Mutating a nanobody against an anti-sigma factor antagonist

The starting design is a nanobody set against a largely helical face of an anti-sigma factor antagonist from Rhodospirillales. All structures and binding effects described here are computed, not measured.

Target sequence: MDYTVRDNGGVRELELRGQMTFEADAGFREILAEWEKGGVAECVLNLSAVEYMDSAGLGLLVLANNAAKRTGVVFRLKHPRGQVRELIEISEFHTLIPCEF

Starting nanobody: QVQLQESGGGLVQPGGSLRLSCAASGGTDETLGMSWVRQAPGEGREWVSSILSYGGITFYADSVKGRFTIARDNVKNTLYLLMDSLKSDDTAVYYCAKLTQSPSGRLTQHWGQGTQVTVSS

Predicted complex (target, then binder):
Amino acid sequence: MDYTVRDNGGVRELELRGQMTFEADAGFREILAEWEKGGVAECVLNLSAVEYMDSAGLGLLVLANNAAKRTGVVFRLKHPRGQVRELIEISEFHTLIPCEF
Amino acid sequence: QVQLQESGGGLVQPGGSLRLSCAASGGTDETLGMSWVRQAPGEGREWVSSILSYGGITFYADSVKGRFTIARDNVKNTLYLLMDSLKSDDTAVYYCAKLTQSPSGRLTQHWGQGTQVTVSS
């Protein structure tokens, strides 16, 4: 999994690409570590280029949501597509983490 | 095929407790997670709680957070829902659900038959 960071007005948008599986753990934890430093008020994960997600990917989203609550970061998702969108809808993740489809 | 059998429902007074069980068997596809979903009379289904295969991560609907606990016993292949501080609003049929994914990425939600929980004074 790769990602691109854009910062605009205190909002950090991360465009994720590839697959959100257990191999994405290290990269994802880097993203969360920046929240502990303070200086990120809101984080948006753009999922439009994520091709595949499994149980590990969902787990990383839950961990991120918990970290956001702990650090005061506003956390939301946008634009899941295909299999990723179906997974979020079936699992009811949009009721846990704000998600713009 | 995946088979899910719920048990442990019943009649309980407000403030009481129940433990629901869901015995799971069958199927060869990867399990992404398991859930409890409930349906009160005349209403749609309401998601209650889930546990993911990855890391055993759990999450809950706001309406039950702090009162319900989801757990899974991988040896017995059984899902549990421990319900404390029950309220009349918790009255519903409770369904066990299992989400699987085929090697091609196809998602399938499997459902049990449900067990009735009634909370009344």
């Amino acid at each position: 999994m790769d990602y691109t960071v854009r910062d605009n007005g205190g909002v950090r948008e991360l465009e994720l690409r590839g697959q959100m599986t257990f191999e994405a753990d290290a990269g994802f934890r880097e993203i969360l570590a920046e929240w502990e430093k303070g200086g990120v008020a809101e984080c948006v994960l753009n999922l439009s280029a994520v091709e595949y997600m499994d149980s590990a990917g969902l787990g990383l989203l839950v961990l991120a949501n918990n970290a956001a609550k702990r650090t005061g970061v506003v956390f939301r998702l946008k634009h899941p597509r295909g299999q990723v969108r179906e997974l979020i809808e079936i699992s009811e993740f949009h009721t846990l983490i704000p998600c713009e489809f | 095929q995946v088979q899910l059998q719920e048990s442990g429902g019943g009649l309980v007074q407000p403030g009481g407790s129940l433990r629901l069980s869901c015995a799971a068997s069958g199927g060869t596809d990867e399990t992404l997670g398991m859930s409890w979903v409930r349906q009160a009379p005349g209403e749609g289904r309401e998601w209650v709680s889930s546990i993911l295969s990855y890391g055993g991560i759990t999450f809950y609907a706001d309406s039950v957070k702090g009162r319900f606990t989801i757990a899974r016993d991988n040896v017995k292949n059984t899902l549990y829902l421990l319900m404390d501080s029950l309220k009349s609003d918790d009255t519903a049929v409770y369904y066990c659900a299992k989400l699987t994914q085929s090697p091609s990425g196809r998602l399938t939600q499997h459902w049990g038959q449900g067990t009735q929980v009634t909370v009344s004074s």

Numbering is sequential along each chain, not by antibody convention. The backbones of nanobody Leu32 in CDR1 and Ser53 and Tyr54 in CDR2 hydrogen-bond to target Ser55. Also in CDR2, Leu52, Ile57 and Phe59 cover a nonpolar patch formed by target Leu58, Gly59, Val62, Phe93 and Leu96. In CDR3, Leu99, Leu107 and Gln109 gather around target Ile90, while Gln101 hydrogen-bonds to target Tyr52. This is the first working design, and each candidate is compared with the working design it is made from.

When Gly105Asn/Leu107Asp is introduced in CDR3, the predicted complex is far weaker. Gly105 only grazes target Gln83, but Leu107 rests against target Glu86, Leu87 and Ile90. The candidate has no reliable pose, though an aspartate would plausibly sacrifice nonpolar contact and repel Glu86.

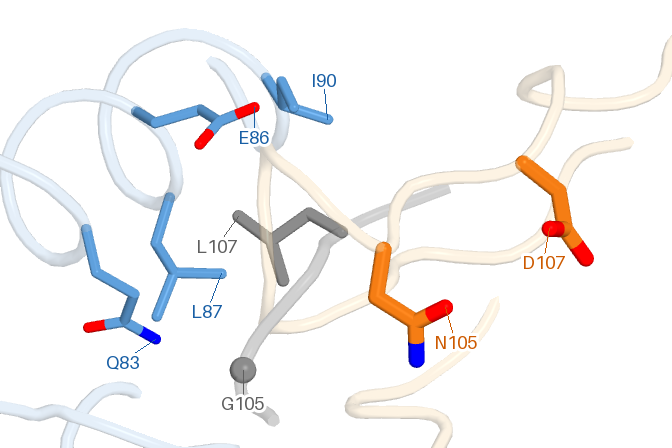
Gly105Asn/Leu107Asp is overlaid on the earlier pose, with old side chains gray, new ones orange, and target Gln83, Glu86, Leu87 and Ile90 blue. The close-ups each come from a single predicted structure, whose polar contacts are dashed; a bond that most other predictions lack is treated as absent in the text.

Against the working design, Tyr54His/Leu107Met is predicted to lose heavily on binding, and cannot be placed with confidence. Histidine shrinks the ring lying on target Ser55 and Ala56, and methionine puts a more flexible chain by target Ile90. Either could be responsible.

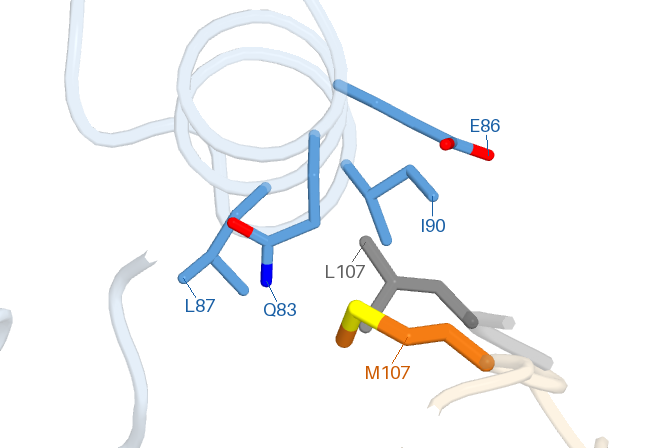
Leu107Met is overlaid on the earlier pose near target Leu87 and Ile90.

With Thr58Glu/Leu99Phe, predicted binding stays about level, so neither mutation is kept. CDR2 position 58 loses its marginal touch on target Val62, while Phe99 keeps target Ile90 and adds Ser91. Elsewhere, nanobody Leu32 gains target Leu87 but Phe59 leaves target Val62, so gains and losses may cancel.

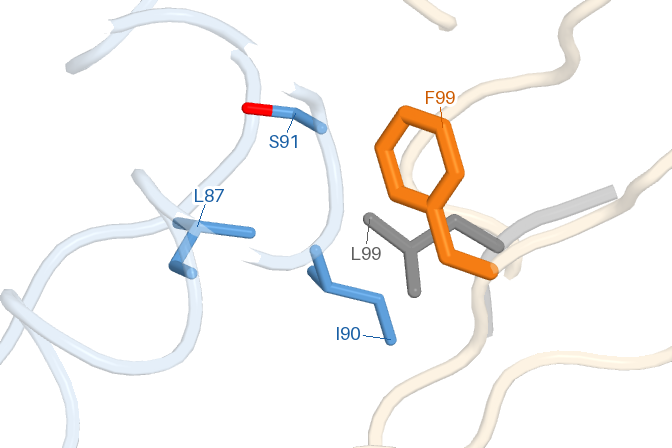
Leu99Phe is shown with target Leu87, Ile90 and Ser91.

Once it carries Tyr54Leu/Leu99Gly, the nanobody is expected to bind far more loosely. No dependable pose emerges. Removing both the ring on target Ser55 and Ala56 and a side chain on target Ile90 probably strips away too much packing.

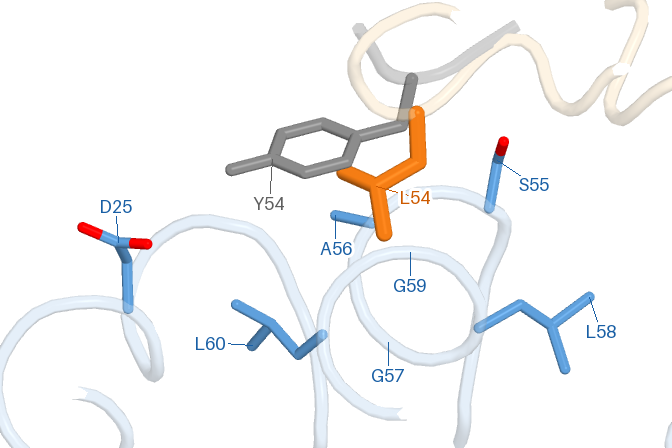
Tyr54Leu is overlaid on the earlier pose near target Ser55 and Ala56.

When Leu32His/Leu107Val is introduced, the modelled complex is much weaker and its arrangement uncertain. A polar ring replaces the leucine against target Ser55, and the side chain facing target Leu87 and Ile90 shortens. This pair alone cannot show which matters.

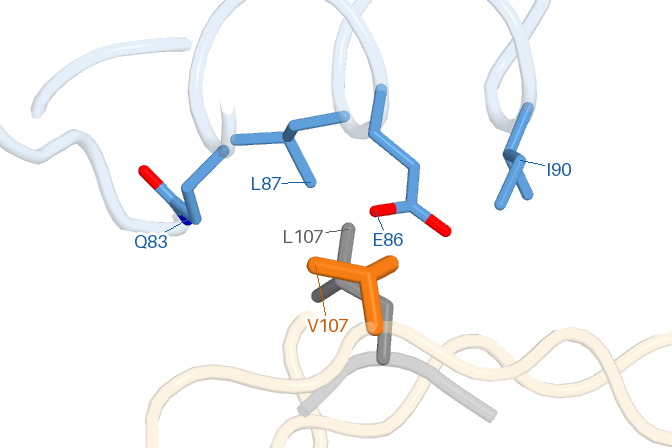
Leu107Val appears beside target Glu86, Leu87 and Ile90.

Compared with the working design, Ile57Val/Leu107Glu loses badly on predicted binding. Valine trims the side chain covering target Gly59 and Val62, and glutamate brings negative charge toward target Glu86. Repulsion is plausible, but there is no trustworthy pose to confirm it.

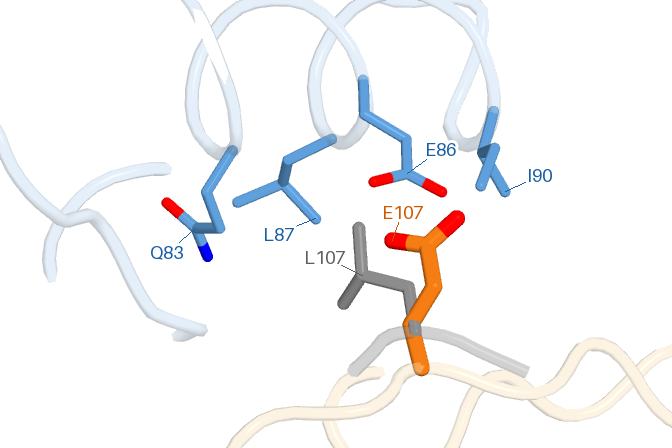
Leu107Glu is overlaid on the earlier pose near target Glu86 and Ile90.

With Leu32Val/Gln109Lys, predicted binding goes up, and this becomes the working design. Val32 preserves leucine's contacts with target Ser55. Lys109 still lies against target Ile90 and now hydrogen-bonds to its backbone, while nanobody Gln101 gains a bond to the backbone of target Met53. These added bonds may explain the gain.

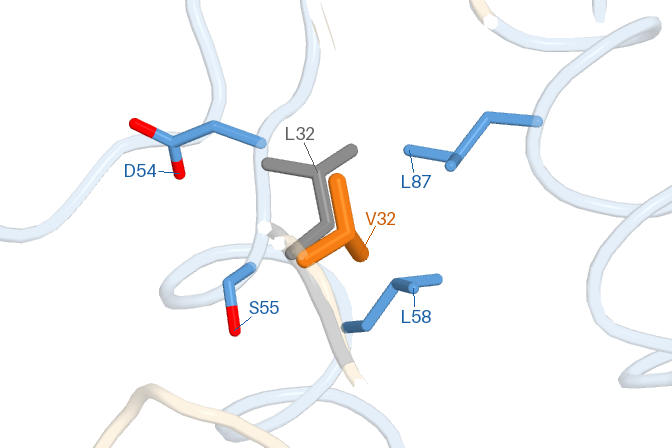
Leu32Val is shown with target Ser55, Leu58 and Leu87.

Once Val32Leu/Gly33Leu is made in CDR1, the nanobody is predicted to bind about as before, and the working design stands. Position 32 holds target Ser55 either way. Leu33 brushes target Leu58 and Ser91, where glycine had no steady contact, but the bond to target Met53 disappears.

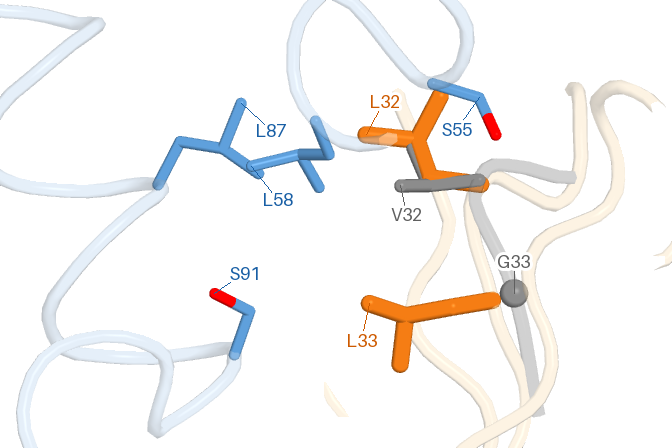
Val32Leu/Gly33Leu appears beside target Ser55, Leu58 and Ser91.

When Val32Leu/Gly55Lys is introduced, the computed complex is tighter, and both mutations are carried forward. Leu32 retains target Ser55, and Lys55 in CDR2 only skims target Asp25, replacing a glycine with no stable partner. The benefit may be indirect: nanobody Lys109 gains a salt bridge to target Glu92, although framework Trp47 leaves that residue and the bond to target Met53 is lost.

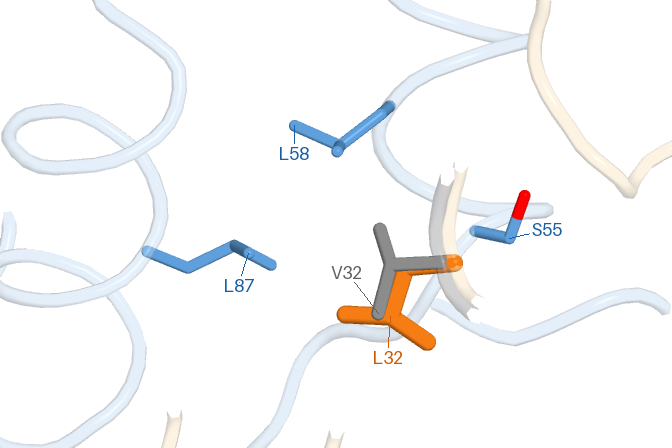
Val32Leu is shown with target Ser55, Leu58 and Leu87.

Against the working design, Gln101Met/Leu107Val wins on predicted binding and takes its place. Met101 gives up the hydrogen bond to target Tyr52 but lies along both Tyr52 and Asp54. Val107 keeps target Leu87 and Ile90 while releasing Glu86, and nanobody Leu99 reaches target Ser91. CDR3 may simply fit more snugly. Since valine is tolerated here, histidine becomes the likelier culprit in Leu32His/Leu107Val.

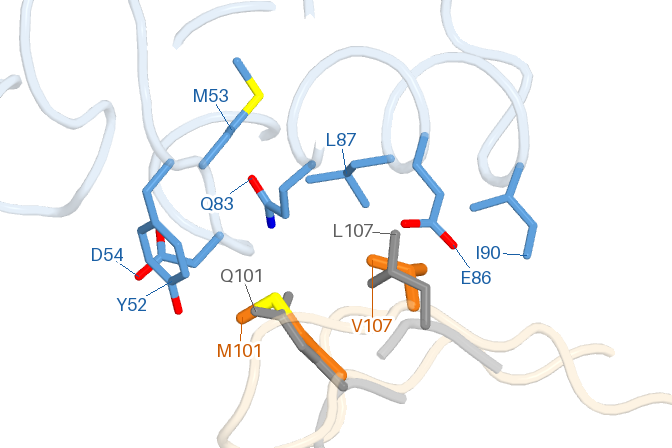
Gln101Met/Leu107Val appears with target Tyr52, Asp54, Leu87 and Ile90.

With Leu32Tyr/Ile57Val, predicted binding drops sharply. Tyr32 keeps target Ser55, reaches Leu58 and Leu87, and hydrogen-bonds to Ser91, while Val57 still covers target Gly59 and Val62. The contacts do not explain the loss, a reminder that touching more of the target need not help.

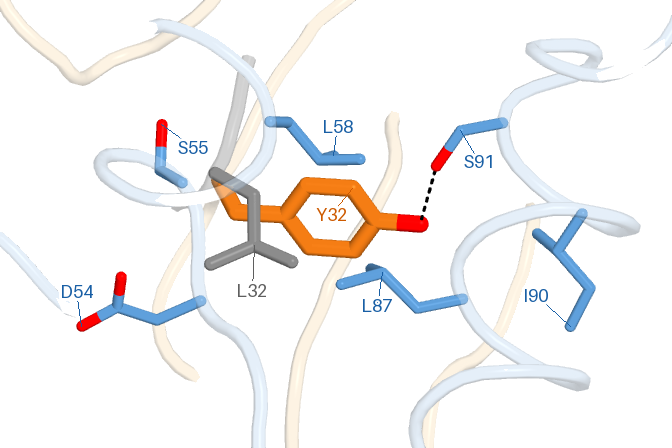
Leu32Tyr is shown with target Ser55, Leu58, Leu87 and Ser91.

Once it carries Leu52Tyr/Ile57Leu, the nanobody is expected to bind much more loosely. Tyr52 extends beyond target Leu58 to Val62 and Phe93, and Leu57 adds target Leu63. Although new hydrogen bonds form elsewhere, nanobody Leu32 and Ser53 lose their backbone bonds to target Ser55, suggesting that the reshaped side chains displace the loops.

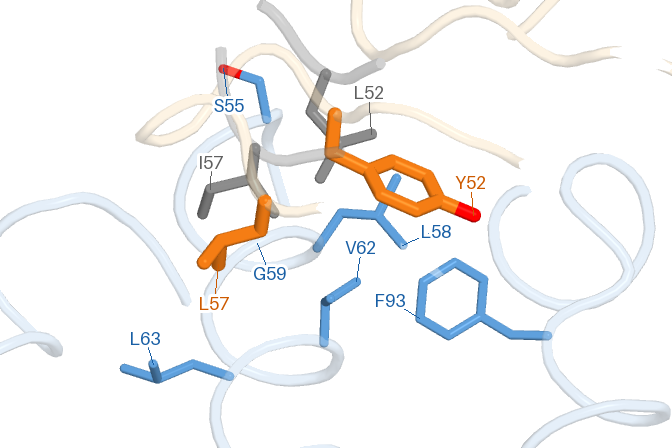
Leu52Tyr/Ile57Leu appears beside target Leu58, Val62, Leu63 and Phe93.

When Phe59Tyr/Leu99Tyr is introduced, the predicted complex is weaker. Position 59 still meets target Val62, Phe93 and Leu96, and position 99 still meets target Ile90 and Ser91. Neither new hydroxyl finds a hydrogen bond on the target, so shielding them from water may carry a cost.

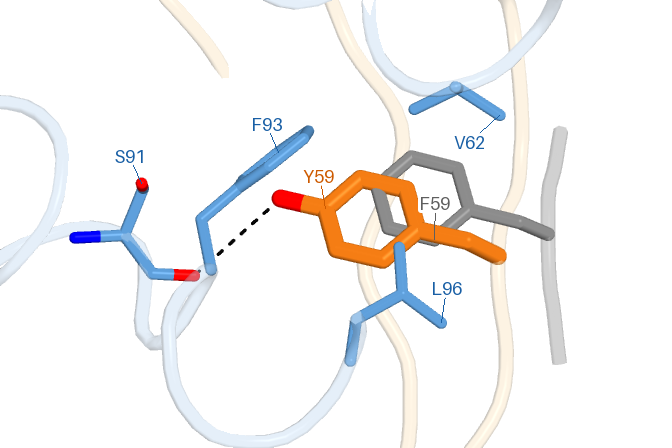
Phe59Tyr is shown with target Val62, Phe93 and Leu96.

Compared with the working design, Val107Leu/Lys109Arg loses on computed binding. Arginine reproduces lysine's interactions with target Ile90 and Glu92, and Leu107 regains target Glu86. However, nanobody Leu99 slips off target Ser91 and Met101 off target Asp54, so the larger pair may disturb the rest of CDR3.

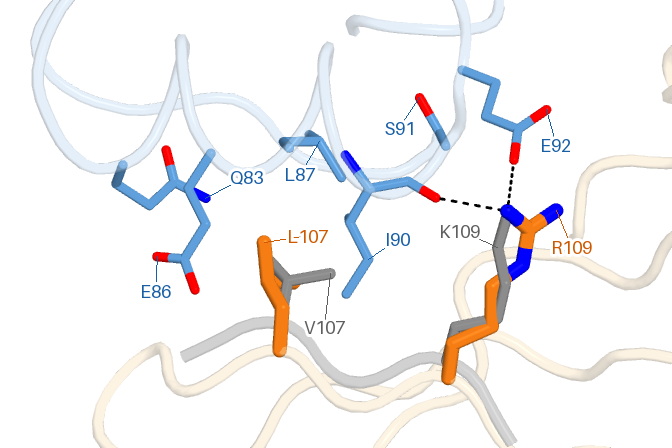
Val107Leu/Lys109Arg appears with target Glu86, Ile90 and Glu92.

With Leu52Met/Phe59Tyr, predicted binding falls steeply. Met52 stays on target Leu58 and Tyr59 keeps phenylalanine's partners, so the contacts offer no explanation. Phe59Tyr has now featured in both this loss and an earlier one, though never alone.

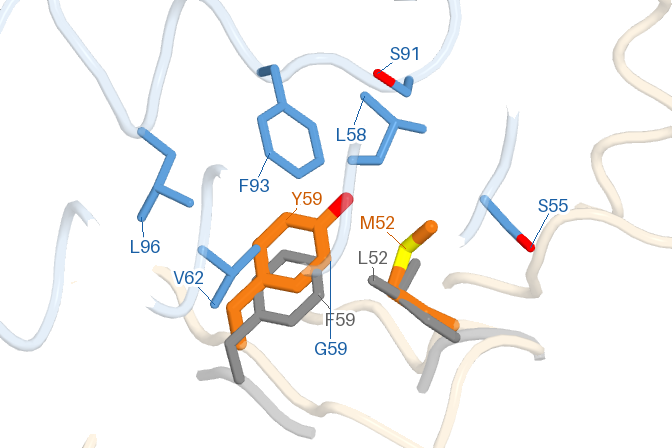
Leu52Met/Phe59Tyr is shown with target Leu58, Val62, Phe93 and Leu96.

Once Ile57Leu/Met101Leu is made, the modelled nanobody binds far more loosely. Leu57 trades target Val62 for Leu63, and Leu101 keeps target Tyr52 but loses Asp54. Both mutations preserve nonpolar character, which suggests that branching and reach matter.

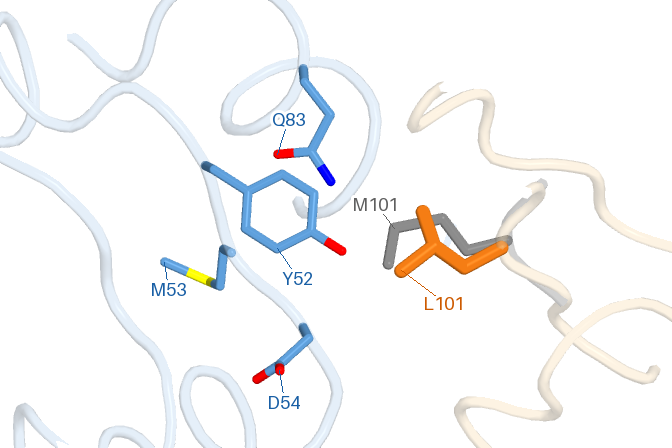
Met101Leu appears beside target Tyr52, Met53 and Asp54.

When Tyr54Asp/Val107Glu is introduced, the predicted complex is far weaker and has no settled pose. Carboxylates replace the ring on target Ser55 and Ala56 and the valine on target Leu87 and Ile90. Burying charge on these largely nonpolar surfaces is probably costly.

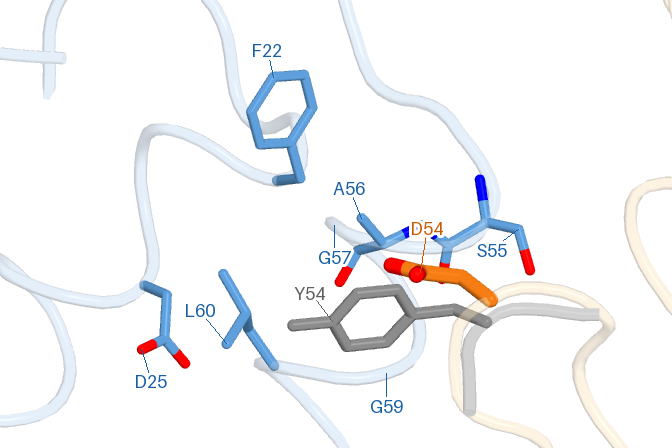
Tyr54Asp is overlaid on the earlier pose near target Asp25, Ser55 and Ala56.

Against the working design, Tyr54Lys/Ile57Val is predicted to lose by a wide margin, with no reliable placement. Lysine cannot offer a flat ring to target Ser55 and Ala56, and valine offers less surface to target Gly59 and Val62. Both may loosen CDR2.

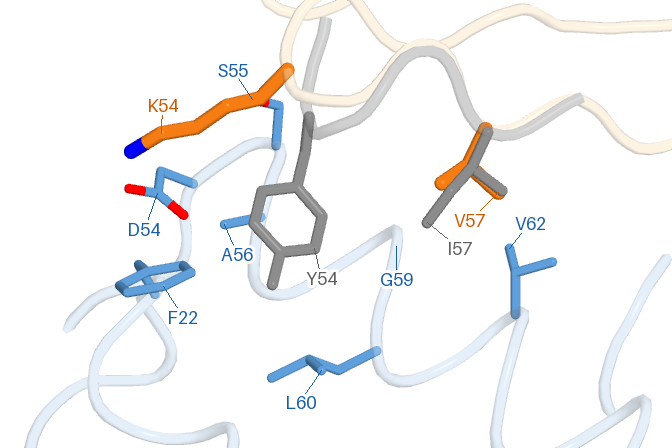
Tyr54Lys/Ile57Val is shown with target Ser55, Ala56, Gly59 and Val62.

With Leu52Lys/Lys109Asp, predicted binding goes far down, and the pose is unresolved. Judging from the old contacts, lysine would bring charge onto target Leu58, while aspartate would turn the salt bridge with target Glu92 into repulsion.

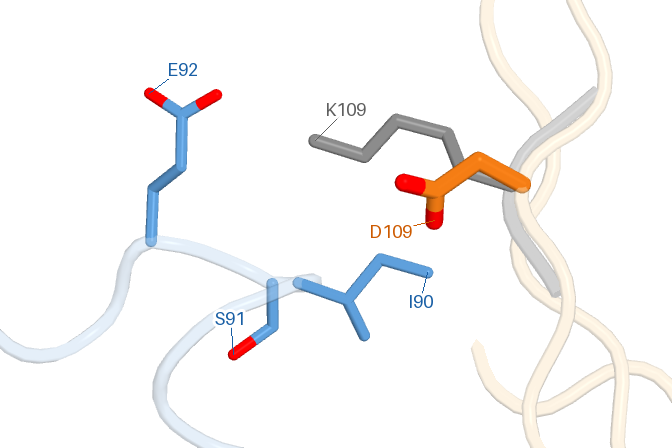
Lys109Asp is overlaid on the earlier pose near target Ile90 and Glu92.

The best design overall is therefore the starting nanobody with Gly55Lys/Gln101Met/Leu107Val/Gln109Lys. It is predicted to bind far better than the start, and its interface is modelled with confidence.

Final nanobody: QVQLQESGGGLVQPGGSLRLSCAASGGTDETLGMSWVRQAPGEGREWVSSILSYKGITFYADSVKGRFTIARDNVKNTLYLLMDSLKSDDTAVYYCAKLTMSPSGRVTKHWGQGTQVTVSS

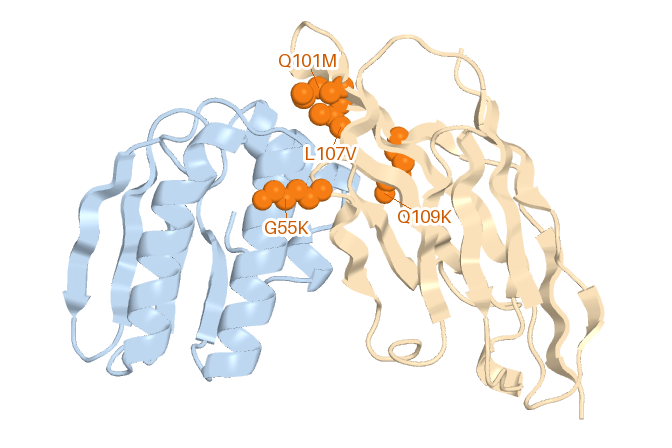
The final complex shows the target in pale blue and the nanobody in pale orange, with side chains that differ from the start as orange spheres.

For this target, the predictions favor a binder that anchors target Ser55 through the backbones of positions 32, 53 and 54, with leucine or valine at 32 and tyrosine at 54. They favor keeping nanobody Leu52, Ile57 and Phe59 on the nonpolar patch around target Leu58, Val62 and Phe93. In CDR3, they favor a nonpolar residue at 99 and a compact valine at 107 by target Ile90, methionine at 101 along target Tyr52 and Asp54, and lysine at 109 to reach target Glu92 and the Ile90 backbone.

The predictions disfavor acidic residues at binder positions 107 and 109, charge at 52 and 54, rings at 32, and tyrosine in the nonpolar contacts at 52, 59 and 99. Because the mutations come in pairs, each of these preferences is an inference. Together they suggest that close fit and intact backbone hydrogen bonds matter more than extra bulk.